User: The target is a glycosyltransferase: MAKLGIVLATYNEAGNLPVLVETLEELLASADFRVFVVDDNSPDGTSEVAKGLASRYGNISLITRPGKLGLGSALRDGMSAALADGCAYVLTMDADLSHAPQDVPRLLGL

The starting nanobody binder, numbered sequentially: EVQLVESGGGLVQPGGSLRLSCAASGFTASSKYLAWFRQAPGKEREFVAESGRSGLSLYGASVVGRFTMSRDDSKNTVYLQMNSLRAEDTAVYYCAADDRFVFEGDYSYWGQGTLVTVSS

Here is the predicted structure of the unmutated complex.
Amino acid sequence: MAKLGIVLATYNEAGNLPVLVETLEELLASADFRVFVVDDNSPDGTSEVAKGLASRYGNISLITRPGKLGLGSALRDGMSAALADGCAYVLTMDADLSHAPQDVPRLLGL
Amino acid sequence: EVQLVESGGGLVQPGGSLRLSCAASGFTASSKYLAWFRQAPGKEREFVAESGRSGLSLYGASVVGRFTMSRDDSKNTVYLQMNSLRAEDTAVYYCAADDRFVFEGDYSYWGQGTLVTVSS
């Protein structure tokens, strides 16, 4: 399976991020993928939560930005990191994390 | 009858931009997965991008950061905005639709294609 990069642009998602990442790790356990969390220096500690997840799962990269620089630029930063990591495909997900991660396997034909 | 009609192709200089449109009829575009593929002469068809209903967007590495999909459900139309075009982007671009997404291009419905030529 070709390597997949999943780009998550975050701001104040400390509560939602663990559930989303844990679900992706379960659903995509057989896939070659990496999650790129781009956090805009969230005051609620989202970056610290992401660091904990990265220690736990080994396939998570965190990019911390000094503040809110806009969704478009966050996605571009994450996409650049995914390309540098050799991902053949890049999936973007909304920053509010309101989507069910169960759609990702269907996107991959699983 | 389900139909997909691509438009917006043409000749453009390297570094230029072009917007492709895929007008759907015979079904509601928001009810299906819509993807763009491209094929250069003598090459296999290549996945370009897909946009589903759930706010997820998938791009092939060769177009990441340069191409963006969008949808206008009021016009039953999907767009591919192509920026920073390169000679290697020269191809016939096809819109495809299915109830499921497939990387390999096994889609039920295909348009006739629109030619994009990037001339250096």

Every structure and binding verdict here comes from computation rather than experiment.

Binder Tyr33 touches target Arg106 and Leu107, Ser57 pairs backbones with target Thr92, and Phe103 touches target Tyr89 and Leu108. Would Y33F+S57F+F103I strengthen binding?

Advisor: Yes, predicted binding strengthens, making this the parent sequence. Phe33 adds contact with target Asp103, Phe57 keeps the backbone bond, and Ile103 retains only target Tyr89. The added packing may help, but no substitution is isolated.

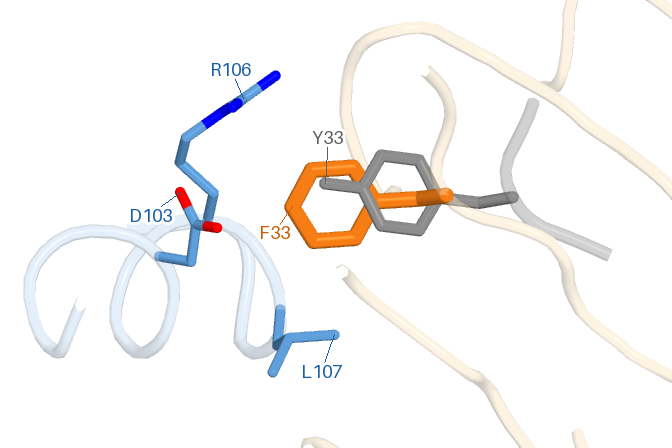
Y33F beside target Asp103, Arg106 and Leu107, with the old side chain gray, the new orange and the target blue. Here and below, any dashes link polar atoms that lie close in one sampled model; the discussion ignores those that don't recur across predictions.

User: Binder Gly55 grazes target Thr92 and His99, Val102 has no steady contact, and Ile103 touches target Tyr89. Will G55P+V102T+I103R engage the target more strongly?

Advisor: Yes, in the model, and this becomes the parent sequence. Pro55 skims target Thr92, Met93 and Asp94, Thr102 stays free, and Arg103 meets target Met1. Binder Leu58 gains target Leu107, suggesting snugger hydrophobic packing.

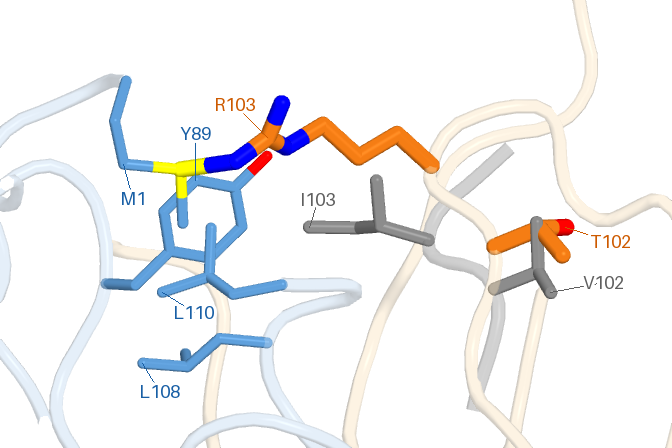
I103R+V102T with target Met1, Tyr89, Leu108 and Leu110.

User: Binder Phe33 touches target Arg106 and Leu107, Gly52 grazes that leucine, and Phe57 bonds to target Thr92. True or false: F33W+G52Q+F57L binds less tightly than the parent sequence.

Advisor: True, predicted binding weakens. Trp33 and Leu57 keep those contacts, but Gln52 finds no partner and binder Glu50 loses target Leu107. Added bulk may disturb the fit.

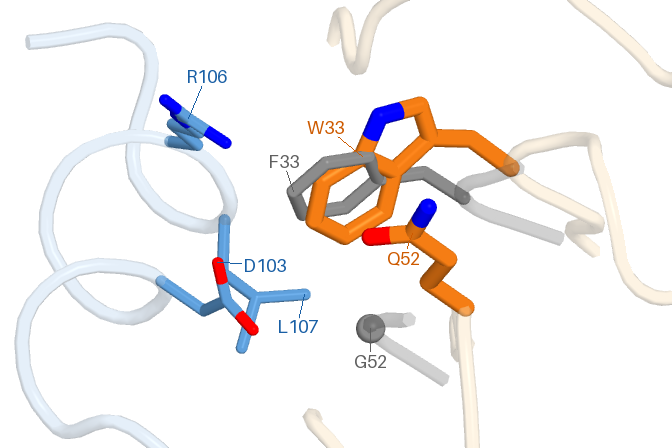
F33W+G52Q with target Asp103, Arg106 and Leu107.

User: Binder Arg53 salt-bridges target Asp103, Phe57 bonds to target Thr92, and Arg103 touches target Met1. My colleague thinks R53K+F57W+R103L binds more poorly. Does it?

Advisor: Yes, the prediction agrees. Lys53 loses the bridge yet remains near positively charged target Arg106, Trp57 keeps its bond, and Leu103 shifts to target Tyr89. Binder Leu58 loses target Leu107 and Leu108, so both charge and packing may suffer.

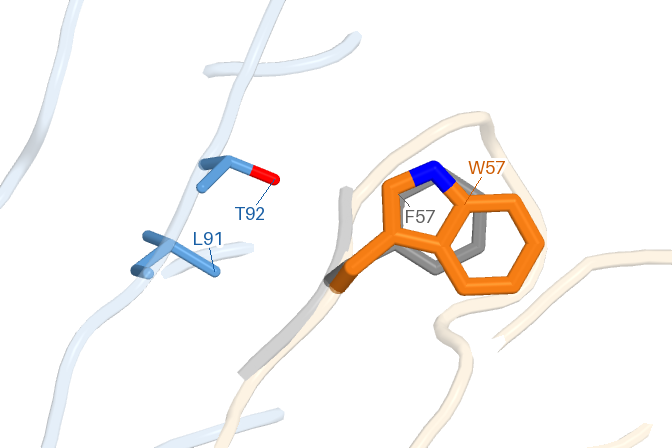
F57W with target Leu91 and Thr92.

User: Binder Pro55 skims the target, while Leu58 and Phe101 touch target Leu107 and Leu108, Leu58 also reaching target Leu91. Would P55A+L58W+F101Y strengthen binding?

Advisor: No, predicted binding is far weaker. No reliable bound arrangement emerges, so contacts cannot explain it. Tryptophan may simply be too large among those target leucines.

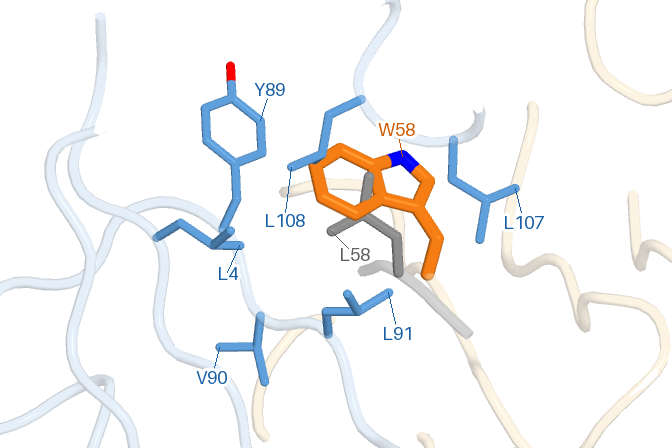
L58W with target Tyr89, Leu91, Leu107 and Leu108.

User: Binder Phe33 touches target Arg106 and Leu107, Arg53 bridges to target Asp103, and Arg103 meets target Met1. Will F33Y+R53S+R103P grip more strongly?

Advisor: No, less strongly in the model. Tyr33 keeps only target Leu107, Ser53 merely brushes target His99 and Asp103, and Pro103 moves to target Tyr89. Reduced contact with the target's charged residues may be responsible.

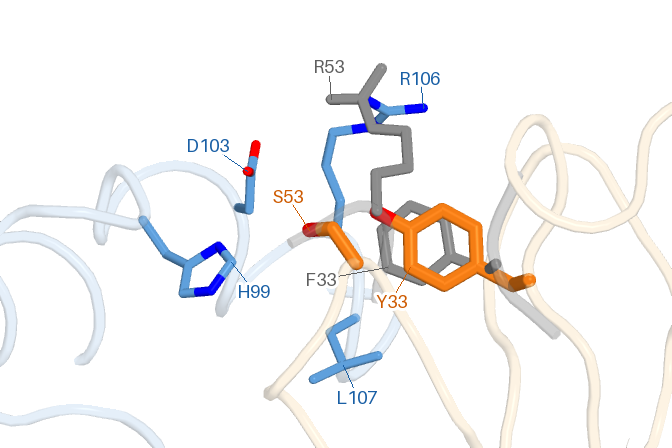
F33Y+R53S with target His99, Asp103, Arg106 and Leu107.

User: Binder Gly52 grazes target Leu107, Ser54 grazes target Asp103, and Arg103 touches target Met1. True or false: G52S+S54V+R103Y binds less tightly.

Advisor: True, computed binding drops. Ser52 rests against target Asp103 and Leu107, Val54 makes only glancing contact, and Tyr103 meets target Tyr89. Binder Leu58 loses target Leu107, a possible cause.

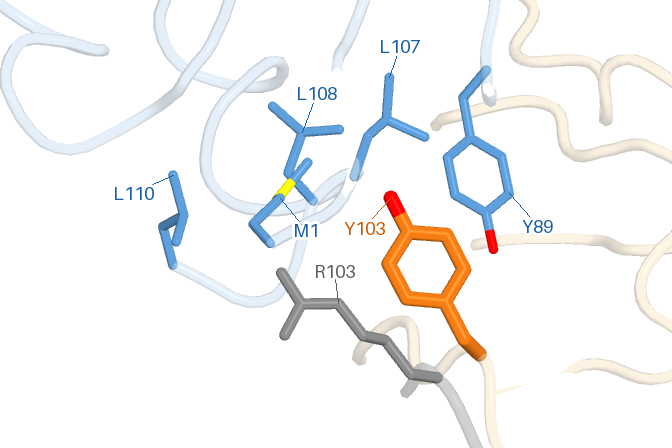
R103Y with target Met1, Tyr89 and Leu107.

User: Binder Gly52 grazes target Leu107, and Glu104 has no lasting contact. Will G52L+E104F engage the target more strongly?

Advisor: Yes, predicted binding improves, and this becomes the parent sequence. Leu52 touches target Asp103, while Phe104 pairs backbones with target Arg106 and lies against it, Gly109 and Leu110. Binder Phe33 and Glu50 leave target Leu107, the former reaching target Asp103 and the latter salt-bridging target Arg106. Binder Arg53 adds a backbone hydrogen bond to target Asp103. Fuller engagement of these two charged helix residues probably explains the gain.

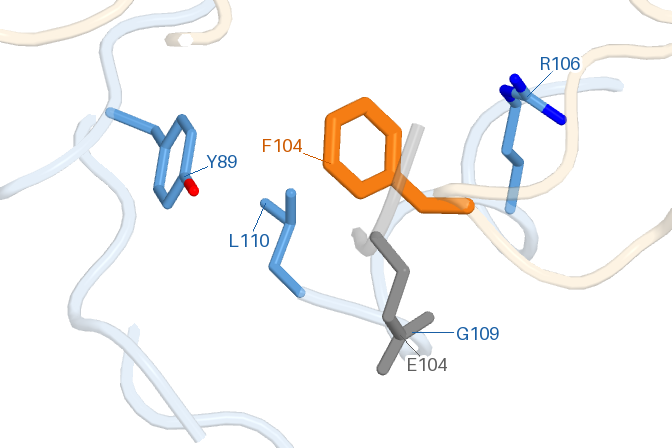
E104F with target Arg106, Gly109 and Leu110, the old binder overlaid on the new pose.

User: Binder Ser54 hydrogen-bonds to target His99 and Asp103, and Arg103 now grazes target Arg106 and Gly109. True or false: S54F+R103K binds less tightly.

Advisor: False; predicted binding is roughly equal, so the parent sequence stays. Phe54 keeps the backbone bond to target Asp103 and leans on target His99, perhaps offsetting the lost hydrogen bonds. Lys103 only brushes target Arg106.

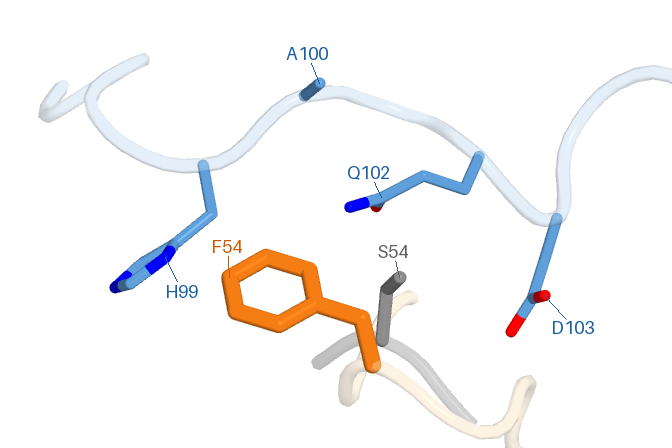
S54F with target His99, Ala100, Gln102 and Asp103.

User: Binder Arg53 and Asp98 salt-bridge target Asp103 and Arg106 respectively, while Phe101 now lacks steady contact. My colleague expects R53S+D98S+F101A to bind more poorly. Your opinion?

Advisor: Modelled binding is comparable. Both serines hydrogen-bond to the former salt-bridge partners, and Ala101 stays free. Binder Arg100 now bridges to target Asp103, which may compensate.

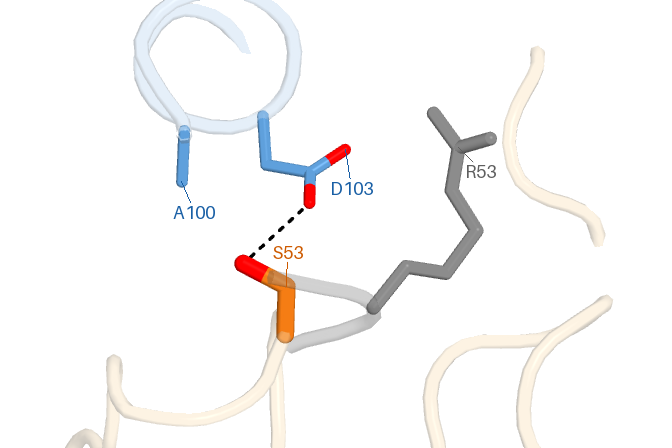
R53S with target Ala100 and Asp103.

User: Binder Phe33 touches target Asp103 and Arg106, Ser54 bonds to target His99 and Asp103, and Tyr59 touches target Met79 while pairing backbones with target Val90. Would F33W+S54E+Y59F strengthen binding?

Advisor: No, it is predicted to weaken instead. Trp33 trades target Asp103 for Leu107, Glu54 disengages, and Phe59 keeps only its backbone bond. Binder Glu50 also loses its salt bridge. Repulsion between Glu54 and target Asp103 may contribute.

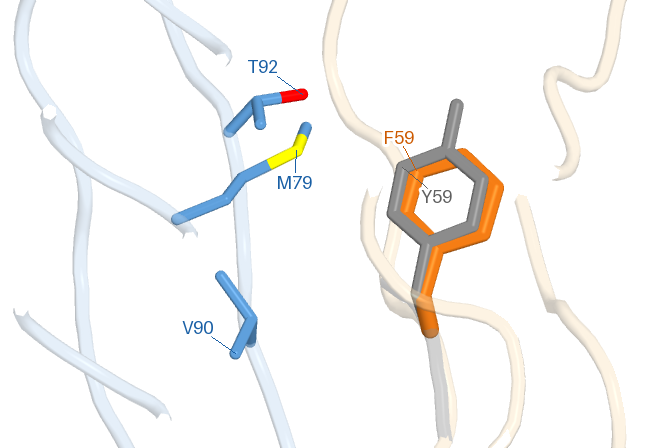
Y59F with target Met79, Val90 and Thr92.

User: Binder Phe33 and Arg53 both contact target Asp103, and Thr102 grazes target Arg106. Will F33Y+R53S+T102V hold the target more strongly?

Advisor: No, about as strongly in the model. Tyr33 and Ser53 hydrogen-bond to target Asp103, and the Val102 backbone bonds to target Arg106, plausibly making up for the lost salt bridge.

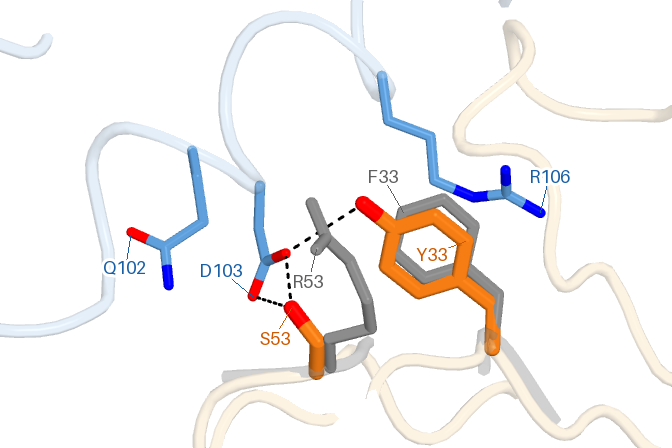
F33Y+R53S with target Gln102, Asp103 and Arg106.

User: Binder Leu56 touches target Met93 and Ala100, Phe57 bonds to target Thr92, and Gly105 grazes target Arg106. True or false: L56I+F57A+G105A binds less tightly.

Advisor: True, far less tightly by prediction. Ile56 touches target Leu91 and Met93, Ala57 keeps the backbone bond, and Ala105 has no steady partner. Binder Glu50 loses its salt bridge and Arg53 its backbone bond, suggesting a shift along the target helix.

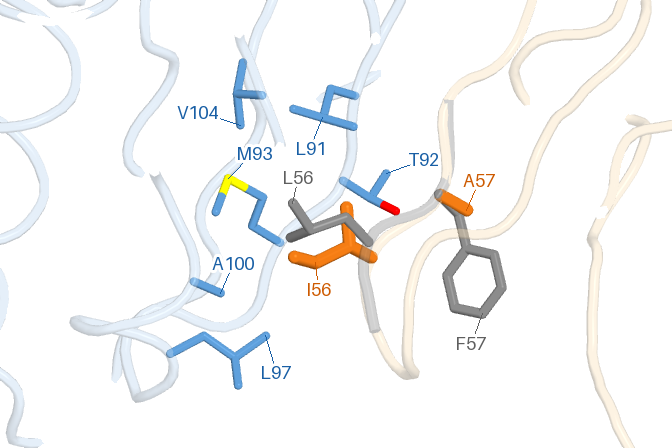
L56I+F57A with target Leu91, Thr92, Met93 and Ala100.

User: Again, binder Leu56 touches target Met93 and Ala100, and Thr102 grazes target Arg106. Does L56T+T102V bind more poorly, as my colleague suspects?

Advisor: No, computed binding is comparable. Val102 sits free, and Thr56 touches target Leu91 and Met93 just as isoleucine does. That contact change alone therefore seems unlikely to explain the previous trial.

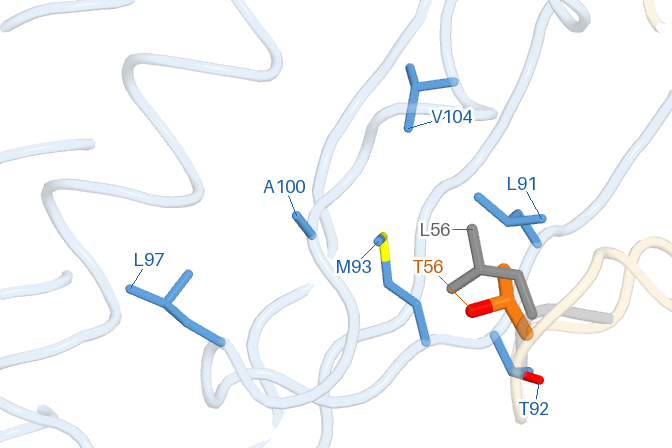
L56T with target Leu91, Met93 and Ala100.

User: Binder Tyr59 contacts target Met79 and Val90, and Asp98 salt-bridges target Arg106. Would Y59Q+D98W strengthen binding?

Advisor: No, predicted binding falls sharply. Gln59 keeps the backbone bond but loses target Met79. Trp98 touches target Arg106, which loses its bridges to both binder Asp98 and Glu50. Lost charge pairing and lost aromatic packing could each matter.

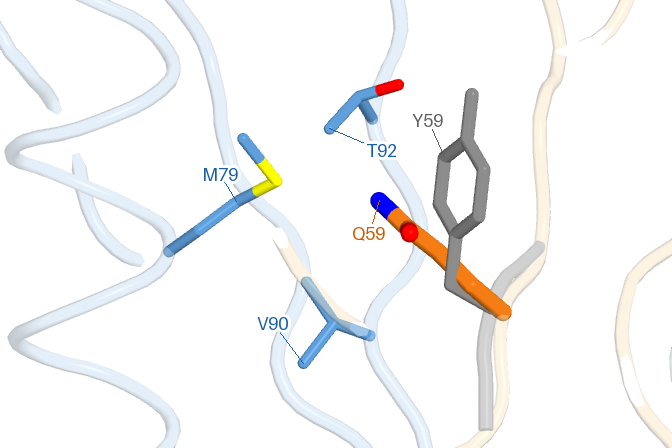
Y59Q with target Met79, Val90 and Thr92.

User: Binder Phe33 touches target Asp103 and Arg106, while Phe101 is unengaged. Will F33Y+F101A bind more strongly?

Advisor: No, expected binding is about the same. Tyr33 adds a hydrogen bond to target Asp103, and Ala101 pairs backbones with target Arg106. Binder Asp98 loses its packing against that arginine, perhaps cancelling the gains.

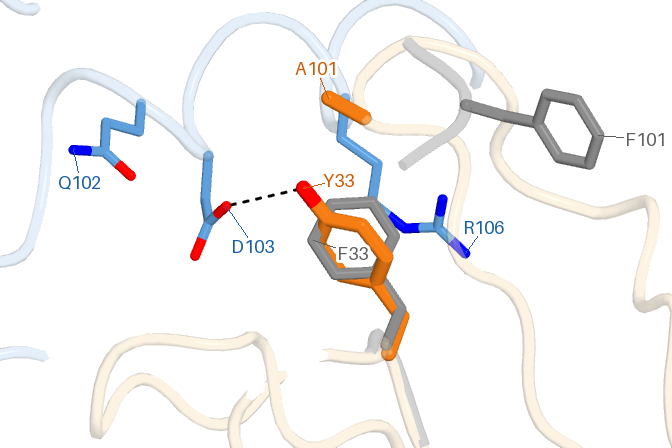
F33Y+F101A with target Gln102, Asp103 and Arg106.

User: Binder Tyr59 contacts target Met79 and Val90, Asp98 bridges to target Arg106, and Phe101 is free. True or false: Y59S+D98I+F101R binds less tightly.

Advisor: True, much less tightly in the model. Ser59 retains only the backbone bond, Ile98 disengages, and Arg101 brushes target Arg106. Losing the tyrosine's packing and the aspartate's charge again looks costly, though their effects remain unseparated.

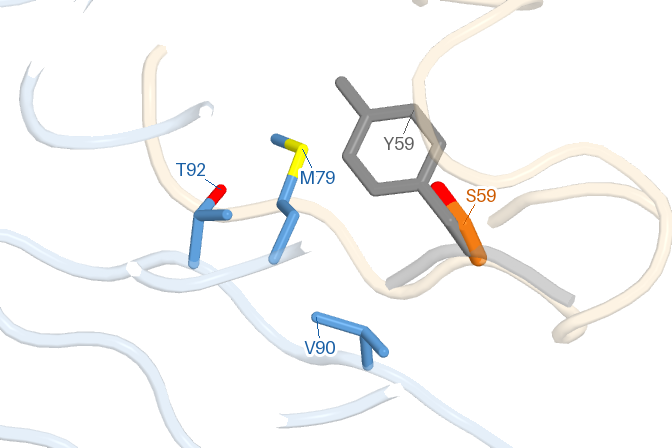
Y59S with target Met79, Val90 and Thr92.

User: Which design is best overall, and what does this target want?

Advisor: The best carries Y33F+G52L+G55P+S57F+V102T+F103R+E104F and is predicted to bind far better than the start, with a confidently modelled interface: EVQLVESGGGLVQPGGSLRLSCAASGFTASSKFLAWFRQAPGKEREFVAESLRSPLFLYGASVVGRFTMSRDDSKNTVYLQMNSLRAEDTAVYYCAADDRFTRFGDYSYWGQGTLVTVSS

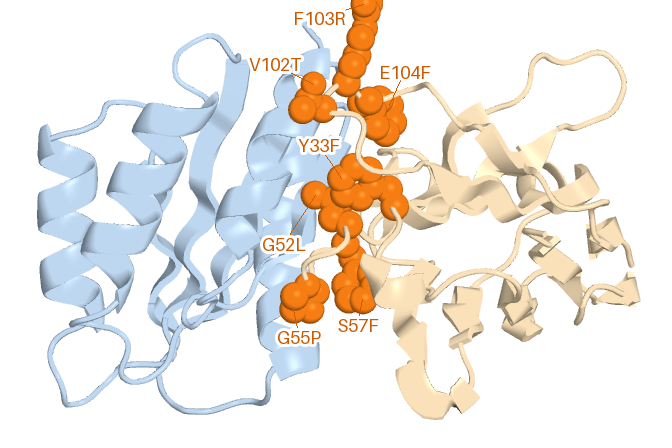
The final complex, target pale blue and binder pale orange, with side chains differing from the start as orange spheres.

The predictions favor surrounding target Asp103 and Arg106. Binder Arg53 and Ser54 supply hydrogen bonds to the aspartate, acidic Glu50 and Asp98 pair with the arginine, and hydrophobic Phe33, Leu52 and Phe104 pack around them. Tyrosine at binder position 33, phenylalanine at 54, and serine at 53 or 98 can be tolerated when other contacts form.

They also favor backbone pairing from binder Phe57, Tyr59 and Ala61 to target Thr92, Val90 and Ala88. Nonpolar packing supports it, with binder Leu58 against target Leu91 and Leu107, Phe47 against target Tyr89, and Tyr59 and Val64 against target Met79.

On the evidence of combined substitutions only, the predictions disfavor tryptophan at binder position 33 or 58, glutamate at 54, hydrophobic residues at 98, replacing Tyr59, and L56I+F57A+G105A.